Refining a nanobody against PsbQ

The target is the cyanobacterial photosystem II protein PsbQ: MLRVPGVVADLTTSLTVEEKVAFRRQSIRVMKEQFELATVAAKAQDYAIARDNFFVPGRRIWFMFGGTIKRQSPTLYEPLQSRLNRINTSLGQSRPQQNALMSDLQEVNRLMQQAVTTSDANL

The starting nanobody, numbered sequentially along its chain, is: QVQLVESGGGLVQAGGSLRLSCAASGFTFSIASMWWYRQAPGKEREWVAAINADDGDTWYADSVKGRFTISRDNAKNTVYLQMNSLKPEDTAVYYCNVFELRRDGRFRDYWGQGTQVTVSA

Predicted complex (target, then binder):
């Protein structure tokens, strides 16, 4: 058994509507935290750690729950998606362009704070 | 117990097609995003495609975009990878994956055992 006690995808079928909403909110917060960790690593030019935090779990959570941001704040979703795609390309390279990467990560972090605030306000 | 079982791999000539399947159990498939990865000999495992549960959006790695299609059948608890216009560089073991995100913010990956795809020139 590789999982710790808690919720897997199959266990969410026992959750109330309110609990599912809370799970989506927490997921957006975890995503923001992962992008912040990637930013700290990228600032130190530790691109291996930046990649680890950005792709797993950051981009993975974005794919799972970015739909909440899209529905609640479509004008926030589009610039996030664009910046995340640029970062994905940059971190996929052996030598990322540091200034451009940091600018994109900093903007993602700013937009993610707004996404967290919007998610909290809607309940 | 989360279980993922890939099938449909094999030997195919370049330009050919294959359809991979991943049978899933031990979790509520209809609310889980599903992922395909691959690993060529001597290389790190790389992401290939994803399909979310929310609105069925799909994402593809640049190297496979336009050639591969991910889809799902929630009634059969199965995710598929249709691979067209196959190239020798697509040769790899293909893995199905589900990503668990816990309510406390912790996360985990679950992997199948993989299915071999070999593309001959």
């Amino acid at each position: 058994m590789l999982r710790v006690p808690g919720v897997v995808a199959d266990l969410t079928t026992s959750l109330t509507v309110e609990e599912k909403v809370a799970f989506r909110r927490q997921s957006i917060r975890v995503m923001k935290e992962q992008f912040e960790l990637a930013t700290v690593a990228a600032k130190a030019q530790d691109y291996a750690i930046a990649r680890d935090n950005f792709f797993v779990p950051g981009r993975r959570i974005w794919f799972m729950f970015g739909g909440t941001i899209k529905r609640q704040s479509p004008t926030l979703y589009e610039p996030l998606q664009s910046r995340l795609n640029r970062i994905n390309t940059s971190l996929g390279q052996s030598r990322p362009q540091q200034n451009a990467l940091m600018s994109d990560l900093q903007e993602v972090n700013r937009l993610m704070q707004q996404a967290v605030t919007t998610s909290d306000a809607n309940l | 117990q989360v279980q993922l079982v890939e099938s449909g791999g094999g030997l195919v000539q370049a330009g050919g097609s294959l359809r991979l399947s991943c049978a899933a159990s031990g979790f509520t498939f209809s609310i889980a995003s599903m992922w395909w990865y691959r690993q060529a000999p001597g290389k790190e495992r790389e992401w290939v495609a994803a399909i979310n549960a929310d609105d069925g959006d799909t994402w593809y790695a640049d190297s496979v975009k336009g050639r591969f299609t991910i889809s799902r059948d929630n009634a059969k608890n199965t995710v598929y990878l249709q691979m067209n216009s196959l190239k020798p560089e697509d040769t790899a073991v293909y893995y199905c994956n589900v990503f668990e995100l816990r309510r406390d913010g912790r996360f985990r990956d679950y992997w199948g055992q993989g299915t071999q795809v070999t593309v001959s020139a």

The site spans a helical face of PsbQ, including Phe23, Arg60, Phe63 and Arg71, and a loop near its N-terminus. All structures and binding effects here are computed, not measured. Each round mutates the baseline, the best design so far.

Problem 1. The binder's CDR3 residue Leu101 rests against target Phe23, Ser27 and Ile61. What does asparagine in its place do?

Solution. The design ranks worse, and the model cannot place it confidently. A polar amide probably suits this largely hydrophobic patch poorly. The baseline stands.

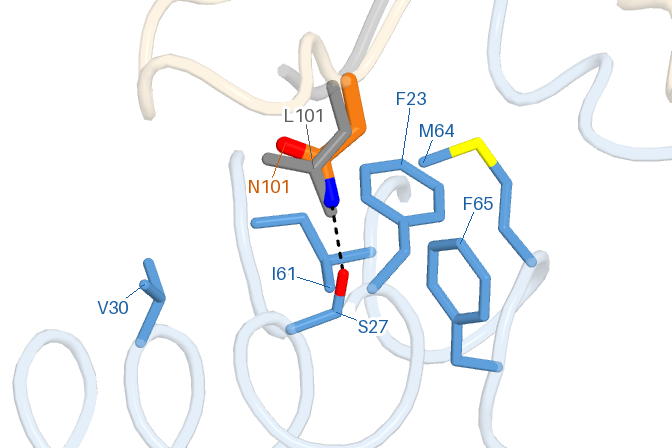
Asparagine in place of Leu101 near target Phe23, Ser27 and Ile61, with the old side chain gray, the new one orange and the target blue. Throughout, dashed lines are the polar contacts of just the one model drawn; the text follows the consensus of the predictions, so the two can differ.

Problem 2. Binder Phe99, in CDR3, lies against target Pro57, Arg60, Ile61 and Met64. How does alanine fare there?

Solution. It is predicted to improve binding and joins the baseline. Alanine only grazes target Leu11, Arg60 and Met64, but the nanobody shifts: its Phe107 reaches target Arg60, and its Thr28 and Asp104 form new hydrogen bonds. The ring may have obstructed a better fit.

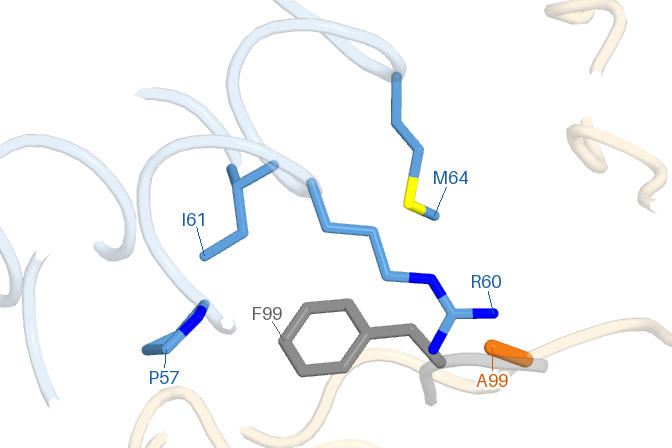
Alanine in place of Phe99, with target Pro57, Arg60, Ile61 and Met64.

Problem 3. Binder Gly105, in CDR3, just brushes target Val30, Gln34, Pro57 and Ile61. What happens with phenylalanine in its place?

Solution. The ranking is about level, so glycine stays. The ring meets target Phe23, Gln26, Ser27 and Val30, but the nanobody moves and trades contacts elsewhere, perhaps cancelling any gain.

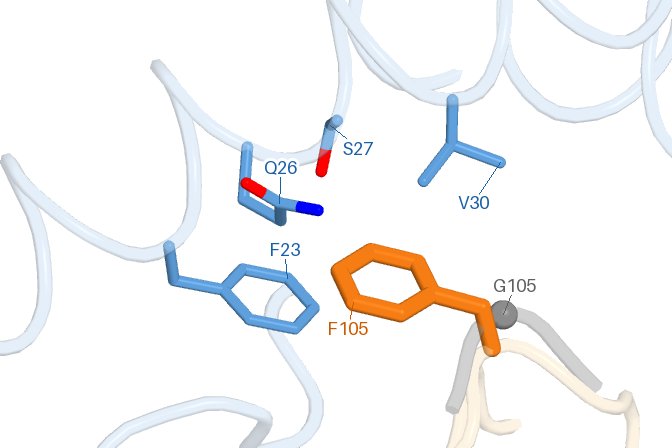
Phenylalanine in place of Gly105 near target Phe23, Gln26, Ser27 and Val30, with the old binder overlaid on the new pose.

Problem 4. Binder Asn52, in CDR2, touches target Phe63 and hydrogen-bonds to its backbone. How does arginine compare?

Solution. It scores below the baseline and is set aside. Arginine adds a hydrogen bond to the target's Trp62 backbone and reaches Gly67, but binder Thr28, Ile31 and Leu101 lose contacts. Those losses may outweigh the local gain.

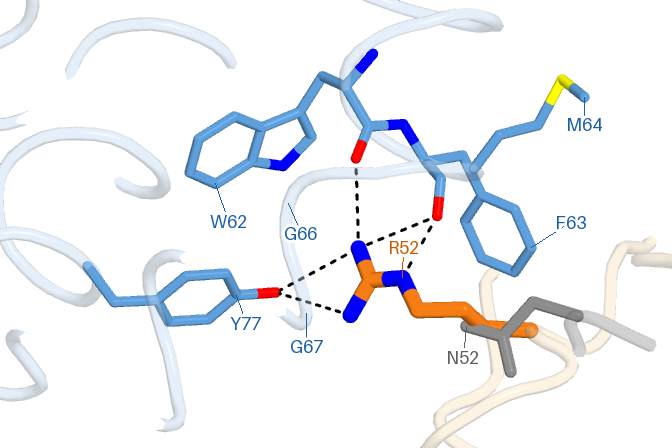
Arginine in place of Asn52, with target Trp62, Phe63 and Gly67.

Problem 5. Binder Trp35, in CDR1, contacts target Arg60, Phe63 and Met64, while Asn52 holds Phe63. What follows from phenylalanine in place of Trp35 together with arginine in place of Asn52?

Solution. The modelled interface improves, and both mutations are kept. Phe35 retains the same partners as the pose shifts. Arg52 hydrogen-bonds to target Tyr77 and the Trp62 and Phe63 backbone, and lies along Gly66 and Gly67, though near the positive Lys70. Binder Asp55 now pairs with that lysine. The smaller ring may let arginine settle, but Phe35 is untested alone.

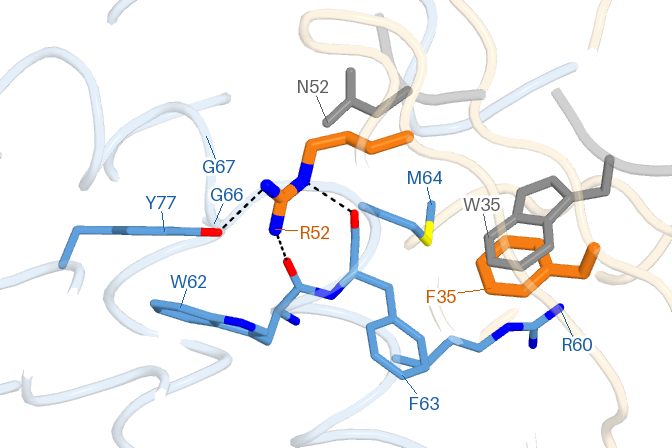
Phenylalanine in place of Trp35 and arginine in place of Asn52, with target Arg60, Trp62, Phe63 and Tyr77.

Problem 6. Binder Ala99 makes slight contact with target Val8, Arg60 and Met64. What comes of isoleucine in its place?

Solution. The design ranks far worse, so alanine remains. Isoleucine presses on target Arg60 and Met64, while binder Phe35 loses Arg60 and Leu101 loses target Ser27 and Ile61. As with phenylalanine, bulk here seems to displace useful contacts.

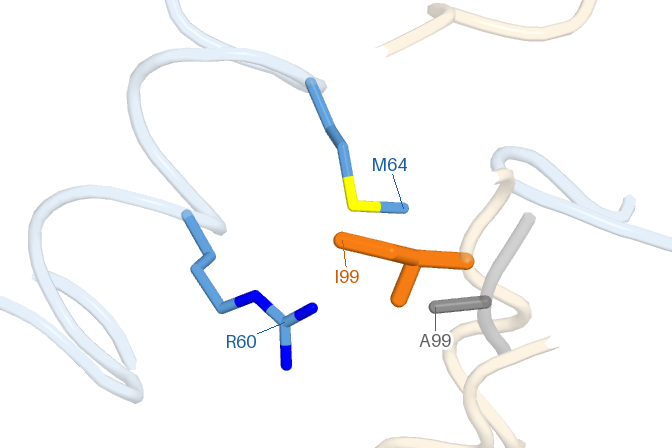
Isoleucine in place of Ala99, with target Arg60 and Met64.

Problem 7. Binder Arg52 hydrogen-bonds to target Trp62, Phe63 and Tyr77 but sits near the like-charged Lys70. What does threonine in its place do?

Solution. It is predicted to impair binding greatly, and arginine stays. Threonine merely touches target Phe63. Losing the hydrogen bonds probably costs more than removing the repulsion saves.

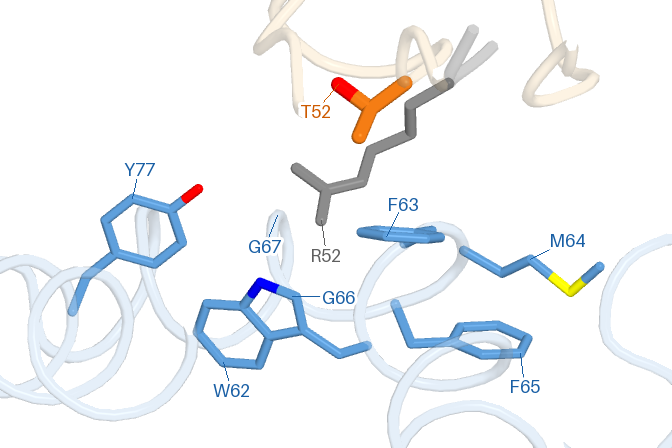
Threonine in place of Arg52, with target Trp62, Phe63 and Tyr77.

Problem 8. Binder Leu101 now contacts target Ser27, Ile61 and Phe65. How does methionine fare there?

Solution. Methionine scores above leucine and enters the baseline. It keeps those partners and adds target Phe23. Its longer, flexible, nonpolar chain likely fills the patch more completely.

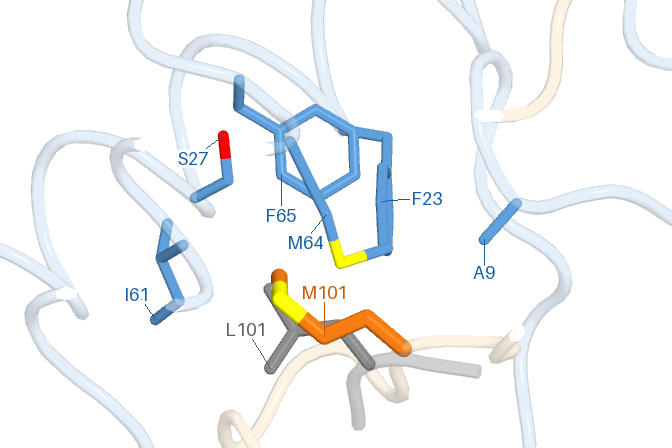
Methionine in place of Leu101, with target Phe23, Ser27, Ile61 and Phe65.

Problem 9. In the binder's CDR3, Arg102 skims target Arg3 and Phe23, and Tyr110 rests on Leu11. What about serine in place of Arg102 and histidine in place of Tyr110?

Solution. Predicted binding is essentially unchanged, and the baseline holds. Serine touches target Arg3, while histidine finds no lasting partner. These positions may matter little, or their effects may cancel.

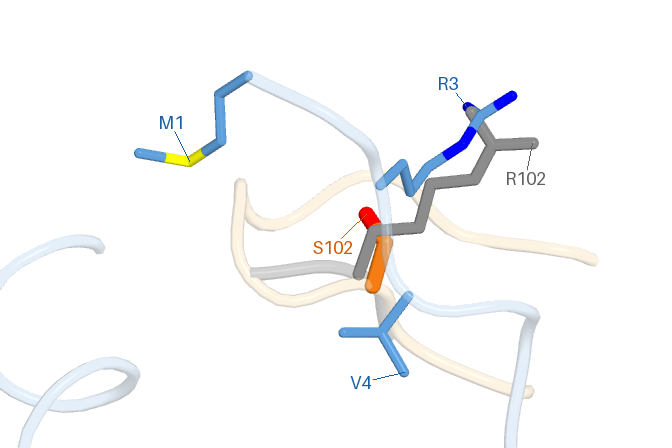
Serine in place of Arg102, with target Met1, Arg3 and Val4.

Problem 10. Binder Ala32, in CDR1, grazes target Leu11. Binder Asp57, in CDR2, forms a salt bridge with target Lys70 and a hydrogen bond with Tyr77. What happens with tryptophan in place of each?

Solution. The modelled interface deteriorates sharply, and neither is kept. Trp32 meets target Ala9 and Leu11, and Trp57 meets Phe63 and Gln81, but the aspartate's polar bonds vanish and binder Met101 loses target Phe23. Lost charge pairing or crowding could be responsible; the mutations are not tested separately.

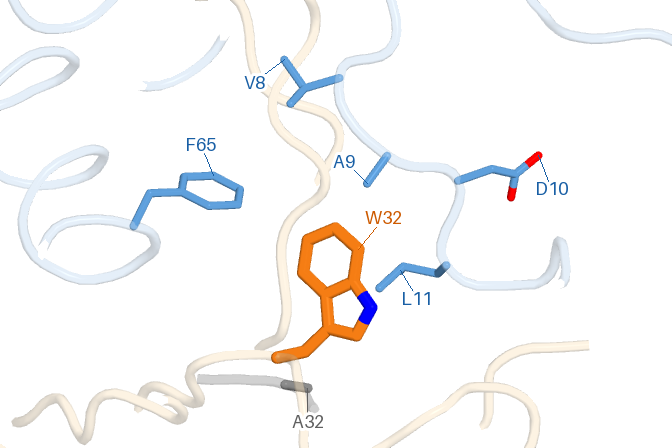
Tryptophan in place of Ala32, with target Ala9 and Leu11.

Problem 11. Binder Arg52 runs along target Phe63, Gly66 and Gly67, bonding to the backbone and Tyr77. How does serine in its place compare?

Solution. It scores far below the baseline, which is retained. Serine scarcely reaches target Phe63. Like threonine, it appears too short to replace arginine's hydrogen bonds.

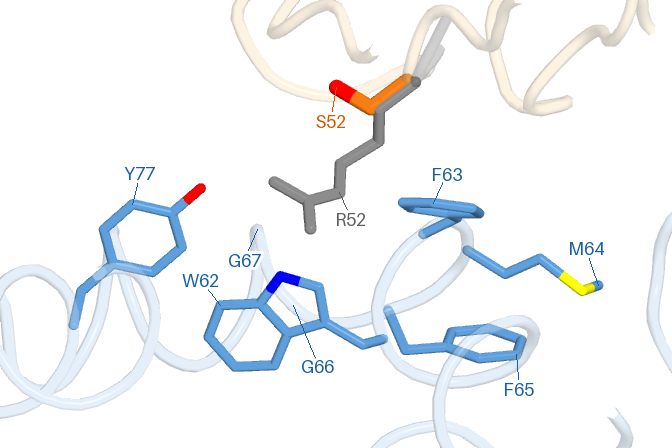
Serine in place of Arg52, with target Phe63, Gly66, Gly67 and Tyr77.

Problem 12. Binder Ala99 lightly touches target Arg60 and Met64. Binder Arg103, in CDR3, lies on target Phe23 and bonds through its backbone to Gln26. What do isoleucine in place of Ala99 and lysine in place of Arg103 do?

Solution. The pair ranks far worse and is dropped. Isoleucine again contacts target Arg60 and Met64 as binder Phe35 loses Arg60, and lysine has no stable contact. Isoleucine alone caused a large drop earlier, so lysine's share is unclear.

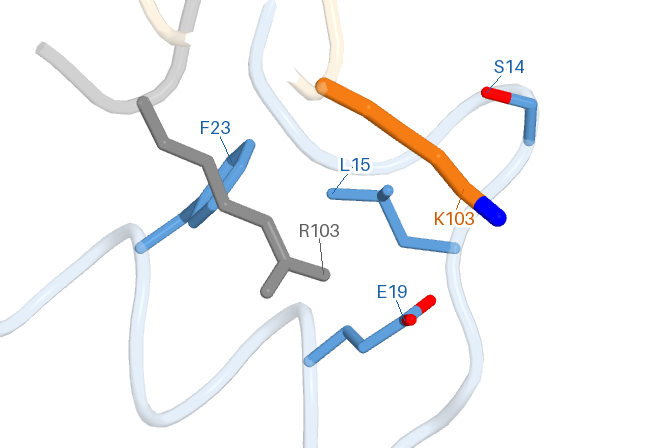
Lysine in place of Arg103 near target Glu19 and Phe23, with the old binder overlaid on the new pose.

Problem 13. Binder Ser33, in CDR1, touches target Met64, and Phe107, in CDR3, covers Val56, Pro57, Arg60 and Met64. What follows from threonine in place of Ser33 and isoleucine in place of Phe107?

Solution. Together they are predicted to impair binding, so the baseline stands. Threonine adds target Phe63, but isoleucine keeps only Arg60, which binder Phe35 loses. The missing aromatic surface is a plausible cause, though threonine may contribute.

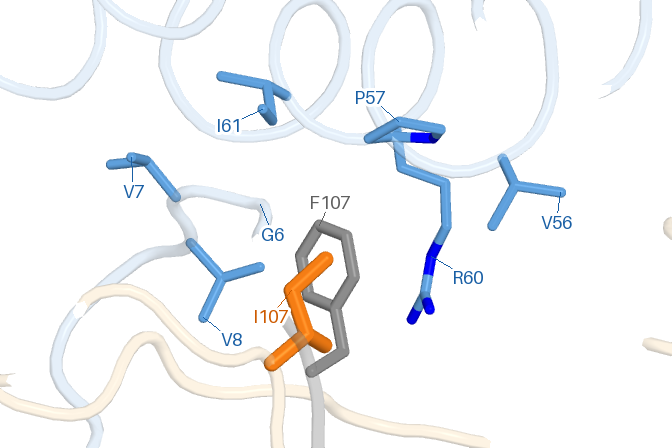
Isoleucine in place of Phe107, with target Val56, Pro57 and Arg60.

Problem 14. Binder Met101 sits among target Phe23, Ser27, Ile61 and Phe65. How does tryptophan fare there?

Solution. Tryptophan ranks worse, and methionine stays. The ring keeps those partners and adds target Val8, with a backbone hydrogen bond to Ala9. However, binder Phe35, Val98 and Phe107 lose contacts, suggesting that its bulk disturbs the surrounding fit.

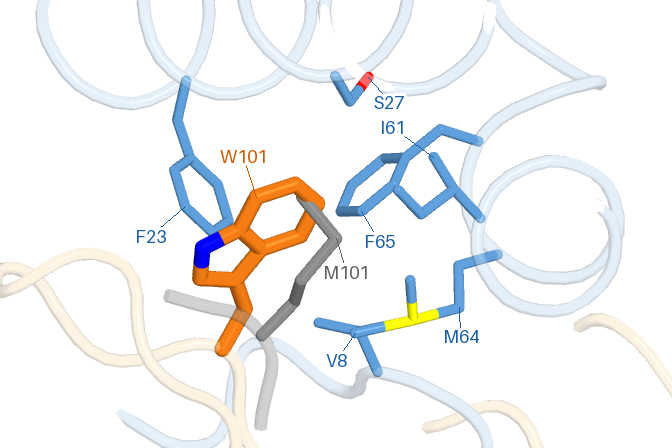
Tryptophan in place of Met101, with target Val8, Phe23, Ser27, Ile61 and Phe65.

Problem 15. Binder Asp54, in CDR2, forms a salt bridge with target Arg71. What does alanine in its place do?

Solution. The design scores about the same, leaving the baseline as it is. Alanine hardly touches the arginine. The bridge seems to add little, perhaps because water competes for these charges.

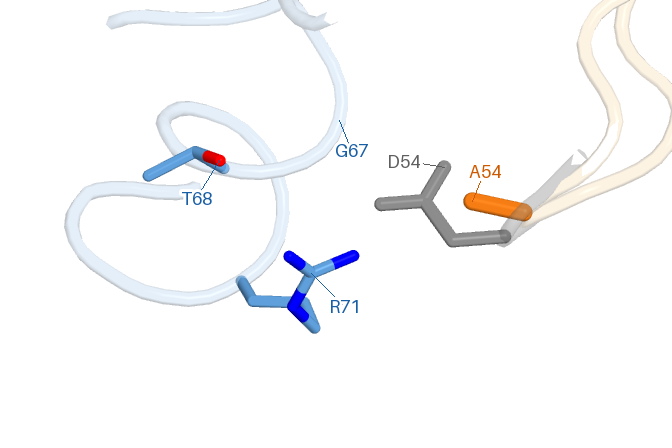
Alanine in place of Asp54, with target Gly67, Thr68 and Arg71.

Problem 16. Binder Ser33 touches target Met64, and Phe107 spans Val56, Pro57, Arg60 and Met64. What comes of glutamate in place of Ser33 and tryptophan in place of Phe107?

Solution. The design ranks far worse and is discarded. No reliable pose emerges, so contacts cannot explain the result. A buried charge or an oversized ring could each be at fault.

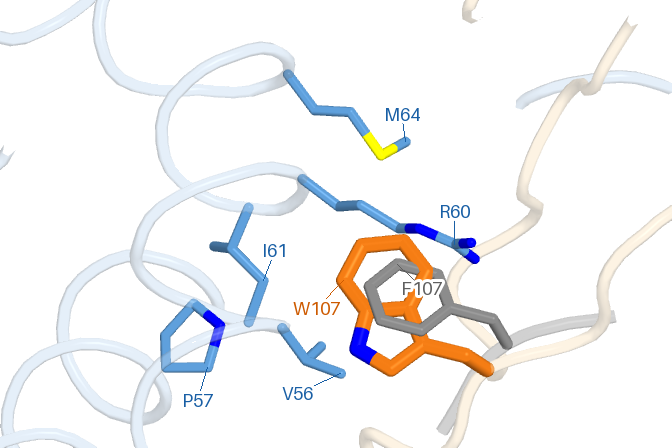
Tryptophan in place of Phe107, with target Val56, Pro57, Arg60 and Met64.

The best design carries Phe35, Arg52, Ala99 and Met101. It ranks far better than the start, and its interface is predicted with confidence: QVQLVESGGGLVQAGGSLRLSCAASGFTFSIASMFWYRQAPGKEREWVAAIRADDGDTWYADSVKGRFTISRDNAKNTVYLQMNSLKPEDTAVYYCNVAEMRRDGRFRDYWGQGTQVTVSA

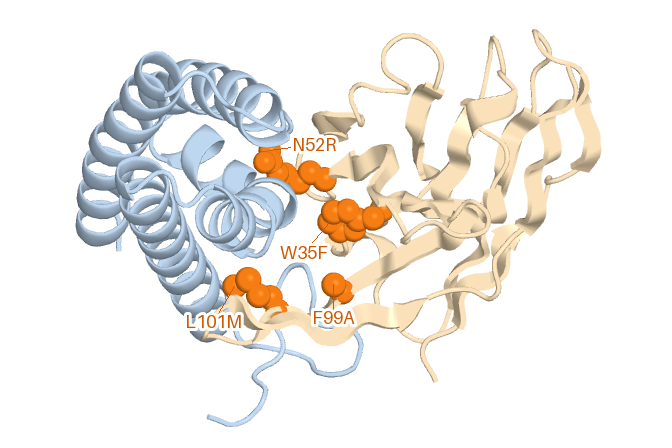
The final complex, with the target pale blue, the binder pale orange and the side chains that differ from the start as orange spheres.

The predictions favor nonpolar cover for the target's Arg60, Phe63 and Met64, supplied by the binder's Phe35 and Phe107, with framework Trp47 and CDR2 Trp59 also on Phe63. Binder Asn97 and Asp109 give Arg60 polar partners, though neither is varied here. Position 99 does best small, and position 101 with a flexible hydrophobic chain that reaches target Phe23, Ile61 and Phe65.

In CDR2, the predictions favor a long hydrogen-bonding arginine at 52, reaching the target's backbone and Tyr77, provided it comes with Phe35 rather than Trp35. Binder Asp55 and Asp57 complement target Lys70, while the salt bridge to Arg71 appears dispensable.

They disfavor bulk at 99, asparagine or tryptophan at 101, and short side chains in place of Arg52. Paired mutations also counsel caution with tryptophans at 32 and 57, and with replacing Ser33 and Phe107. On this target, added contacts bring little predicted benefit when they cost the neighboring residues their fit.